# Edits to a minibinder against a Streptomyces acyl carrier protein

The target is an acyl carrier protein from Streptomyces.

Target sequence: MSNPTHEQLYDRLVAVLQYLHDAPAEQLTPDATYAGLGVDSLTMVEISLRLERELGVEVTDTELSQDLSLAETVRLIESKLSADGPLHQTTA

Starting minibinder: SLLAEIAALSPADRREFDRYFPRYWRRFLPAFKQKLRDIARANARAAGAPGAEEAGVPDVPPATYEAVEREVERAAMRLALEELQLRNQ

The two are predicted to dock like this:
């Protein structure tokens, strides 16, 4: 209950990406990479800032590279949530 | 438009926006520079001079520099306005 599921994280990531990047929804698949979707470096920063704000995890520019897939991004987020524990999930 | 939204802010909200905007702008600085380097590298490659990877300032036309700067500015404005909305809840 405390941690979002893989599917919830994936849906959140897709929503952020759809807001920032004009691509057909059918191209937003788990194995698609940001480079393959044509996401540029500035948009990558905006994705990381929004993920940080929404999920409370720090995702650096070196970790969130354009070569990552959407599924790999979710696994990175899951790794950070598990390593730190859910200390910030119960916000006021 | 973002400019219209900023122009409509109350004085108190405008003070908070002015705090958020430069912080977001600074978060984009490494990617701003990298995008300029990537453009300069692509331009050199197209001109038949690959491997002219200069350690130093990217060589891009002024209009290109300004266009990338406007991209960052818009992104930072958007993020700052959203943060303001979240804090005003």
């Amino acid at each position: 209950m405390s941690n979002p599921t893989h599917e919830q994280l994936y849906d959140r990531l897709v929503a952020v990406l759809q807001y920032l990047h004009d691509a057909p929804a059918e191209q937003l698949t788990p194995d698609a990479t940001y480079a393959g979707l044509g996401v540029d470096s500035l948009t990558m920063v905006e994705i990381s800032l929004r993920l940080e704000r929404e999920l409370g995890v720090e995702v650096t520019d070196t970790e969130l590279s354009q070569d990552l897939s959407l599924a790999e991004t979710v696994r990175l987020i899951e790794s950070k949530l598990s390593a730190d524990g859910p200390l910030h999930q119960t916000t006021a | 438009s973002l400019l219209a939204e900023i122009a409509a802010l109350s004085p108190a909200d405008r003070r908070e926006f002015d705090r958020y905007f430069p912080r977001y702008w600074r978060r984009f600085l490494p990617a701003f520079k990298q995008k300029l380097r990537d453009i300069a590298r692509a331009n050199a490659r197209a001109a038949g001079a690959p491997g002219a990877e200069e350690a130093g300032v990217p060589d891009v036309p002024p209009a290109t520099y300004e266009a990338v700067e406007r991209e960052v500015e818009r992104a930072a404005m958007r993020l700052a306005l959203e943060e303001l909305q979240l804090r005003n809840q």

All structures and binding effects described here are computational predictions, and none is an experimental observation.

## Trial 1: R27F

Engineered into the starting design, which serves as the initial baseline, R27F is predicted to loosen binding greatly. In helix 2 of the binder, R27 rests against target L49 and forms a salt bridge with target E52. Phenylalanine cannot supply that charge, but the variant has no reliable modelled placement, so its contacts cannot explain the size of the loss.

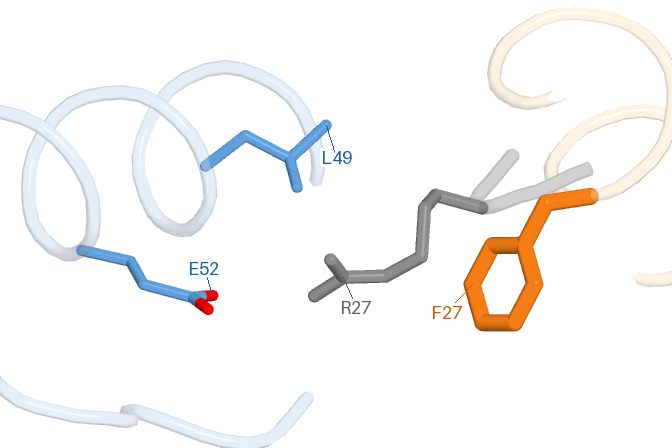
R27F overlaid on the baseline pose, with the old side chain in gray, the new one in orange and target L49 and E52 in blue. Each close-up shows one of several predicted models, with close polar atoms joined by dashes; the description keeps to bonds found in a majority of the models.

## Trial 2: K35L

On computed evidence, K35L seems to hurt binding. K35, also in helix 2, pairs with the carboxylate of target D40 and lies against target L42. Leucine keeps only the nonpolar contact, and binder A31 loses touch with target S41 and L42. The missing polar interaction with D40 is a likely cause.

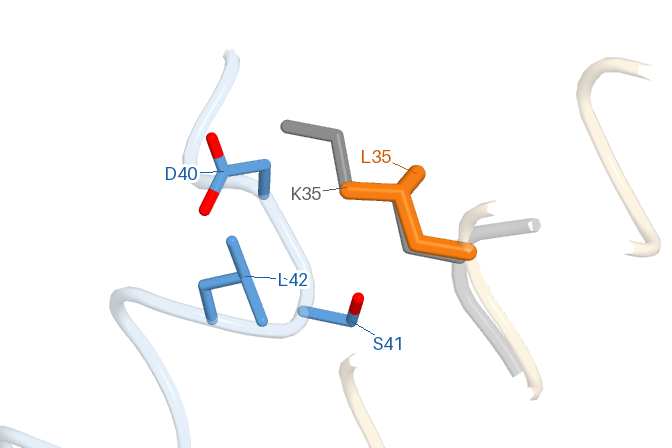
K35L beside target D40, S41 and L42.

## Trial 3: K35H

Following K35H, the modelled complex is less stable. Histidine touches target D40 and L42 without forming the salt bridge, while binder L86 loses contact with target R53. Mere proximity to the aspartate appears to be a poor substitute for bonding to it.

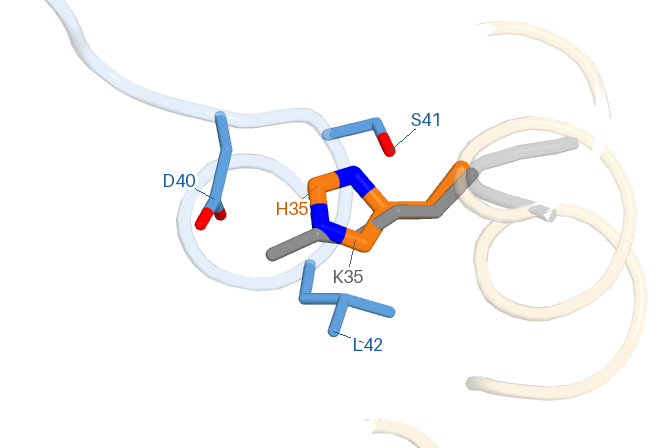
K35H with target D40, S41 and L42.

## Trial 4: R27V

With R27V installed, the design is expected to be an inferior binder. Valine still meets target L49, and binder A31 gains contact with target V45, but the bridge to target E52 disappears. The added packing apparently does not compensate for exchanging a long, charged side chain for a short, branched one.

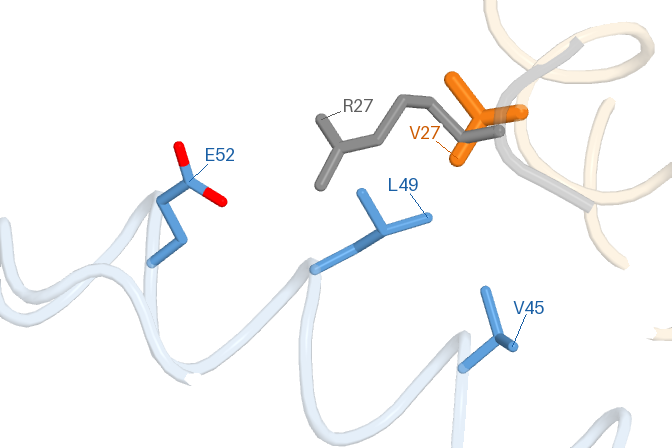
R27V near target V45, L49 and E52.

## Trial 5: R27A

For R27A, the computed verdict is detrimental. Alanine likewise retains target L49 and gives up E52. Since alanine suits helices well, poor helix formation is an unlikely explanation, and the loss of a long side chain with a polar tip is more plausible.

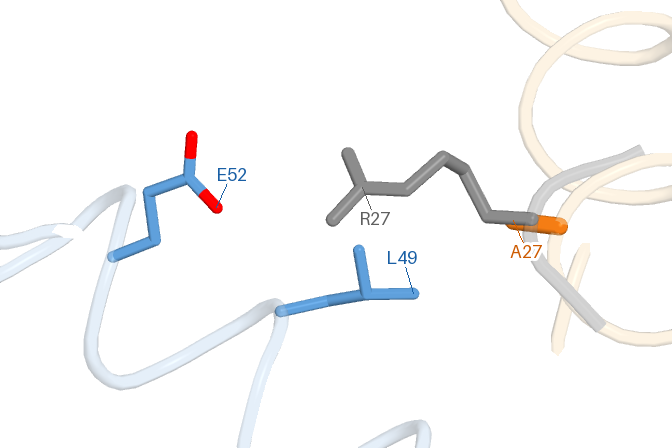
R27A beside target L49 and E52.

## Trial 6: K35N

Introduced into the baseline, K35N weakens predicted binding. Asparagine stays against target L42 but does not replace the bridge to target D40. Its amide can donate hydrogen bonds, yet the side chain is probably too short to deliver one to the aspartate.

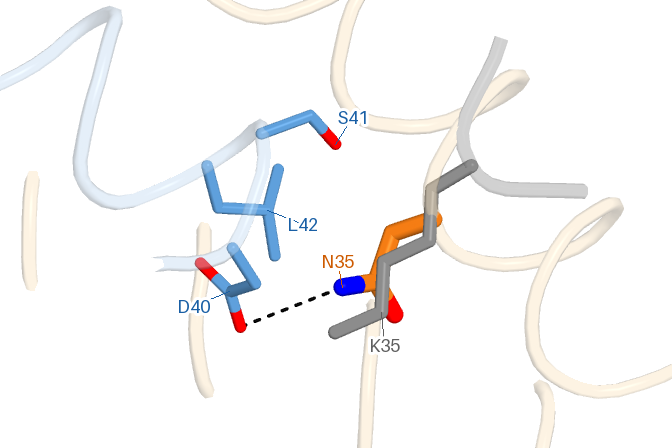
K35N near target D40, S41 and L42.

## Trial 7: A63E

A63E seems neutral for predicted binding. Neither alanine nor glutamate at this helix 3 position makes a persistent contact with the target, which may be why the added charge matters little. The starting design remains the baseline.

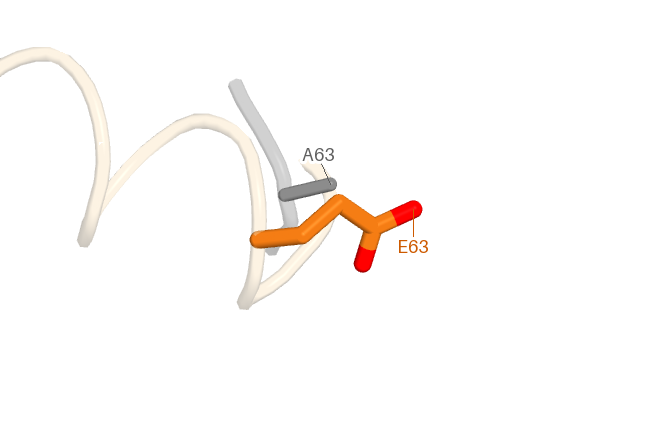
A63E, with no target residue near enough to be drawn.

## Trial 8: A31G

After A31G, the complex is predicted to be more stable. In helix 2, the methyl group of A31 sits against target S41 and L42, whereas glycine only grazes these residues and V45. Nearby, binder Q34 now packs against target S41, and binder K35 against target D40. Glycine usually costs helix stability, but removing the methyl group may let this stretch settle closer to the target. A31G is carried forward into the baseline.

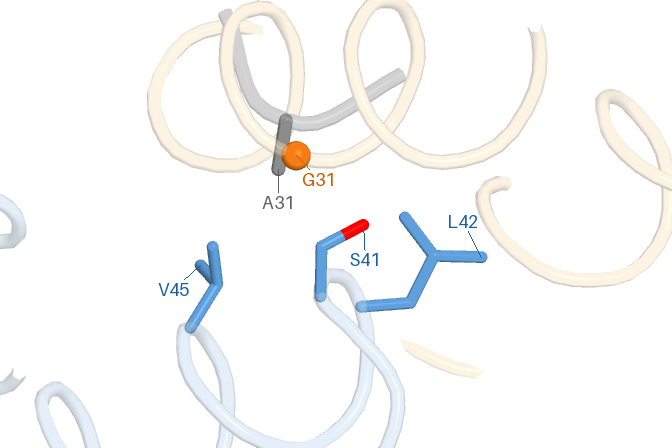
A31G with target S41, L42 and V45.

## Trial 9: K35M

With K35M in place, the design is predicted to be a poorer binder. Methionine reproduces the packing of lysine against target D40 and L42 but lacks the salt bridge. Because the side chains are similar in length and flexibility, the comparison suggests that lysine's value lies in its polar end.

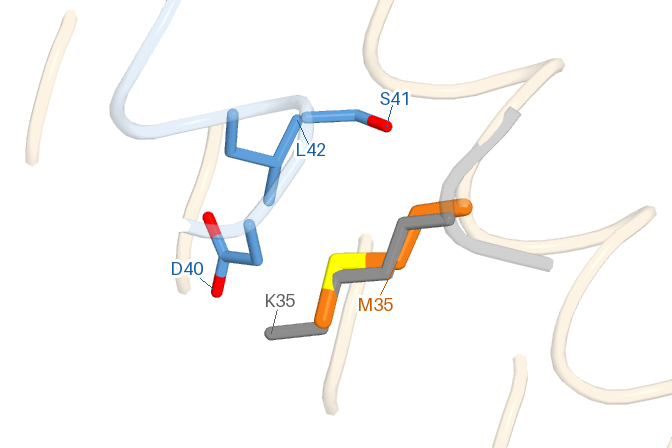
K35M beside target D40, S41 and L42.

## Trial 10: E82R

The prediction for E82R is strongly detrimental. From helix 3, binder E82 forms salt bridges with target R50 and R53. The variant cannot be placed on the target with confidence, but a reasonable inference is that reversing the charge turns attraction to these arginines into repulsion.

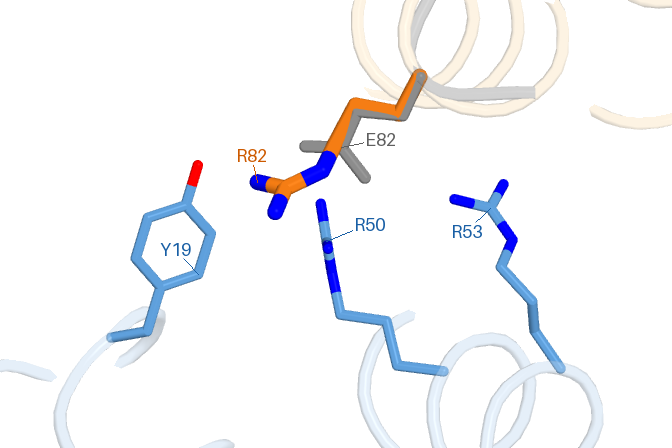
E82R overlaid on the baseline pose, with target Y19, R50 and R53.

## Trial 11: A75R

Engineered into the baseline, A75R tightens predicted binding. Alanine at this helix 3 position scarcely reaches target E46. Arginine extends along target L42 and E46, hydrogen-bonds to T43 and forms a salt bridge with E46. Its aliphatic stem and charged tip seem well matched to a surface where nonpolar and acidic groups adjoin. The baseline becomes A31G+A75R.

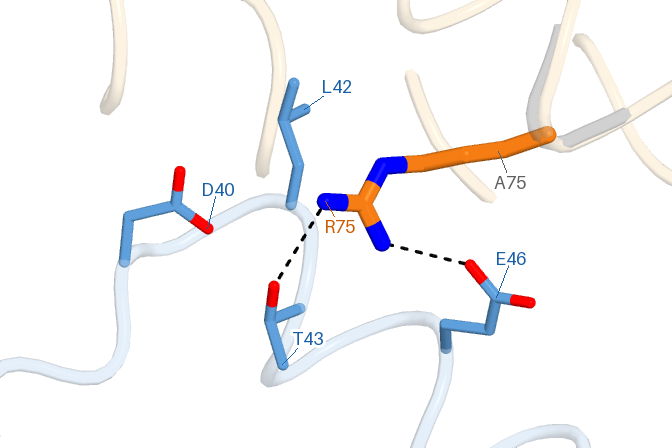
A75R among target D40, L42, T43 and E46.

## Trial 12: R27Q

In the calculations, R27Q seems to hurt binding severely. Glutamine is shorter than arginine, which lies along target L49, and has no charge to offer target E52. No dependable bound arrangement emerges, so the contacts leave the severity unexplained.

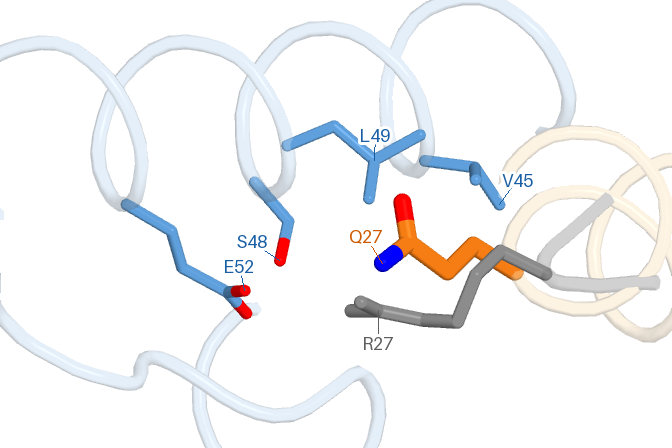
R27Q overlaid on the baseline pose, with target V45, S48, L49 and E52.

## Trial 13: R23Q

Following R23Q, the modelled complex is about equally stable. Position 23 lies in binder helix 2, but neither arginine nor glutamine engages the target steadily from there. The charge appears dispensable, and the baseline is unchanged.

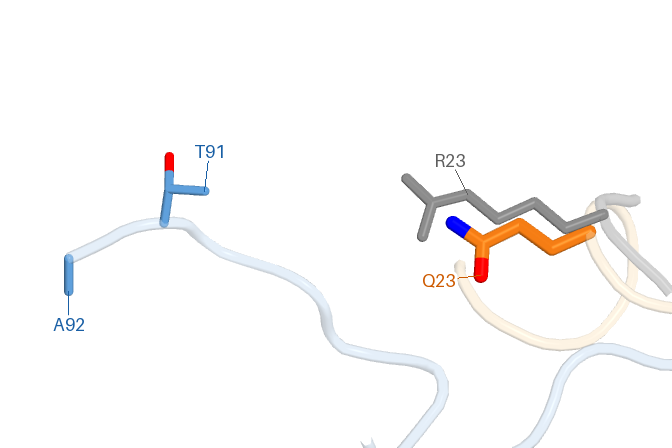
R23Q with target T91 and A92.

## Trial 14: R27Y

With R27Y installed, the design is expected to be a roughly equivalent binder. Tyrosine keeps the contact with target L49, although the bridge to E52 is lost and binder Y24 no longer touches L49. The salt bridge is therefore not indispensable, and a large side chain with a polar tip may suffice. The contacts do not explain the contrast with phenylalanine, which is tested on an earlier baseline. R27 is retained.

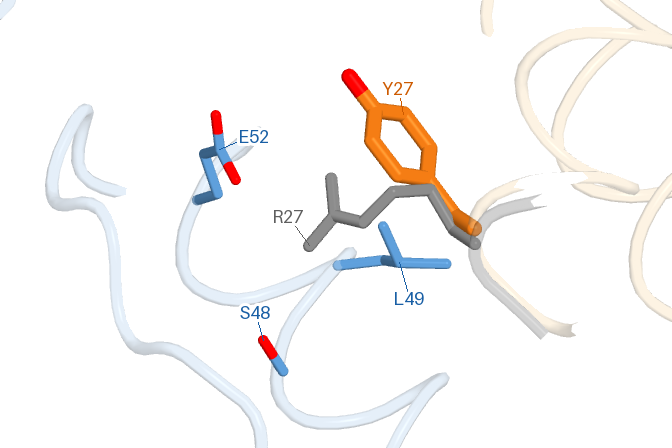
R27Y near target S48, L49 and E52.

## Trial 15: K35Q

For K35Q, the computed effect is inconsequential. Glutamine replaces the salt bridge to target D40 with a hydrogen bond, still packs against D40 and L42, and bonds to the backbone of target S41. Binder D38 gains a hydrogen bond to S41 as binder G31 loses its own, and binder F28 loses contact with target L42. A neutral residue thus seems adequate if it can bond to D40, though the surrounding shifts may contribute. The baseline keeps K35.

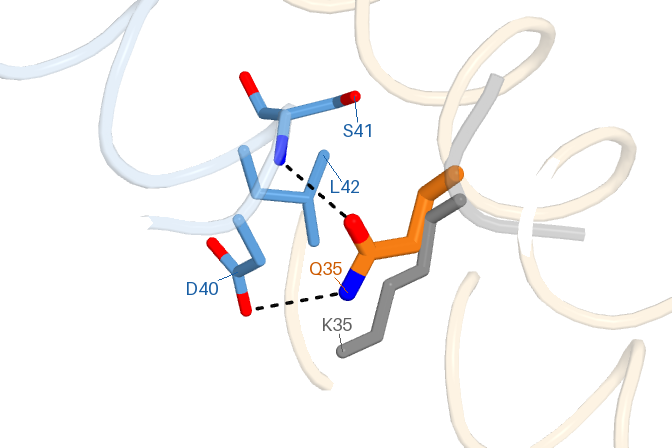
K35Q beside target D40, S41 and L42.

## Trial 16: R75P

Built into the baseline, R75P is predicted to loosen binding drastically. Proline cannot reproduce the bonds from arginine to target T43 and E46, and it lacks the backbone amide hydrogen that a helix needs. Distortion of binder helix 3 is plausible, although the variant yields no trustworthy complex to inspect.

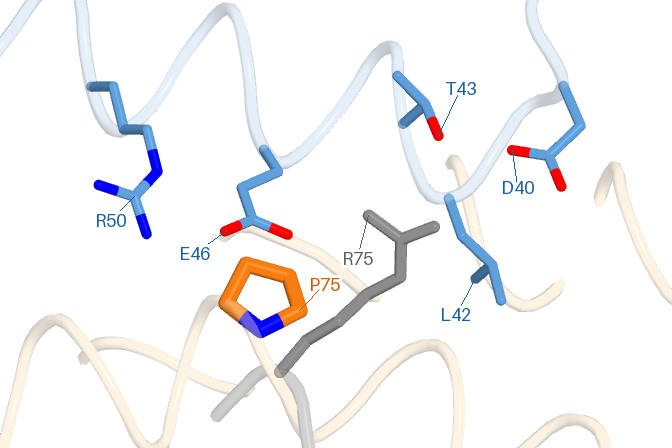
R75P overlaid on the baseline pose, with target D40, L42, T43, E46 and R50.

## Trial 17: R75I

R75I appears to impair modelled binding. Isoleucine touches target E46 but forfeits the salt bridge, the hydrogen bond to T43 and the packing against L42. Elsewhere, binder R27 gains a hydrogen bond to target S48, while binder L79 loses contact with E46. Nonpolar bulk alone seems insufficient beside this carboxylate, and R75 stays.

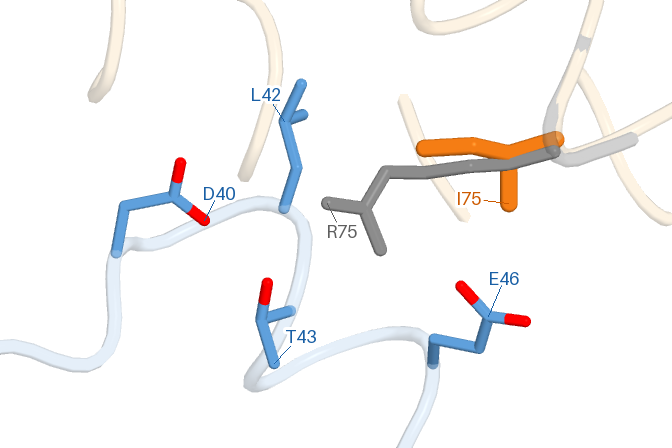
R75I near target D40, L42, T43 and E46.

## The resulting design: A31G+A75R

The best design overall carries A31G+A75R. It is predicted to bind far better than the starting design, and its interface is modelled with confidence.

Final sequence: SLLAEIAALSPADRREFDRYFPRYWRRFLPGFKQKLRDIARANARAAGAPGAEEAGVPDVPPATYEAVEREVERRAMRLALEELQLRNQ

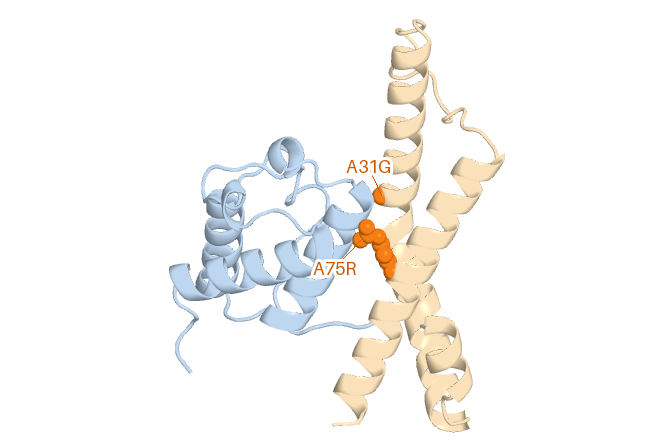
The whole final complex, with the target in pale blue, the binder in pale orange and the A31G+A75R changes as orange spheres.

The predictions favor a binder that covers the target's nonpolar L42, V45 and L49 and pairs with the charges around them. Binder F28 lies across this patch, with Y24 and R27 against L49 and with E71 and V72 against L42. Further along helix 3, L79 meets target E46 and R50, and L86 meets target R53. Apart from R27, these residues are never edited, so their roles rest on modelled contacts alone.

Around this core, the predictions favor glycine at binder position 31, close to target S41, and arginine at 75, reaching target T43 and E46. Position 35 calls for a donor long enough to bond to target D40, either lysine or glutamine. Position 27 accepts arginine or tyrosine, and position 82 suits glutamate opposite target R50 and R53.

The predictions disfavor arginine at 82, proline or isoleucine at 75, residues at 35 that cannot bond to target D40, and alanine, valine, glutamine or phenylalanine at 27. The edits at binder positions 23 and 63, which lack lasting contact with the target, make little predicted difference.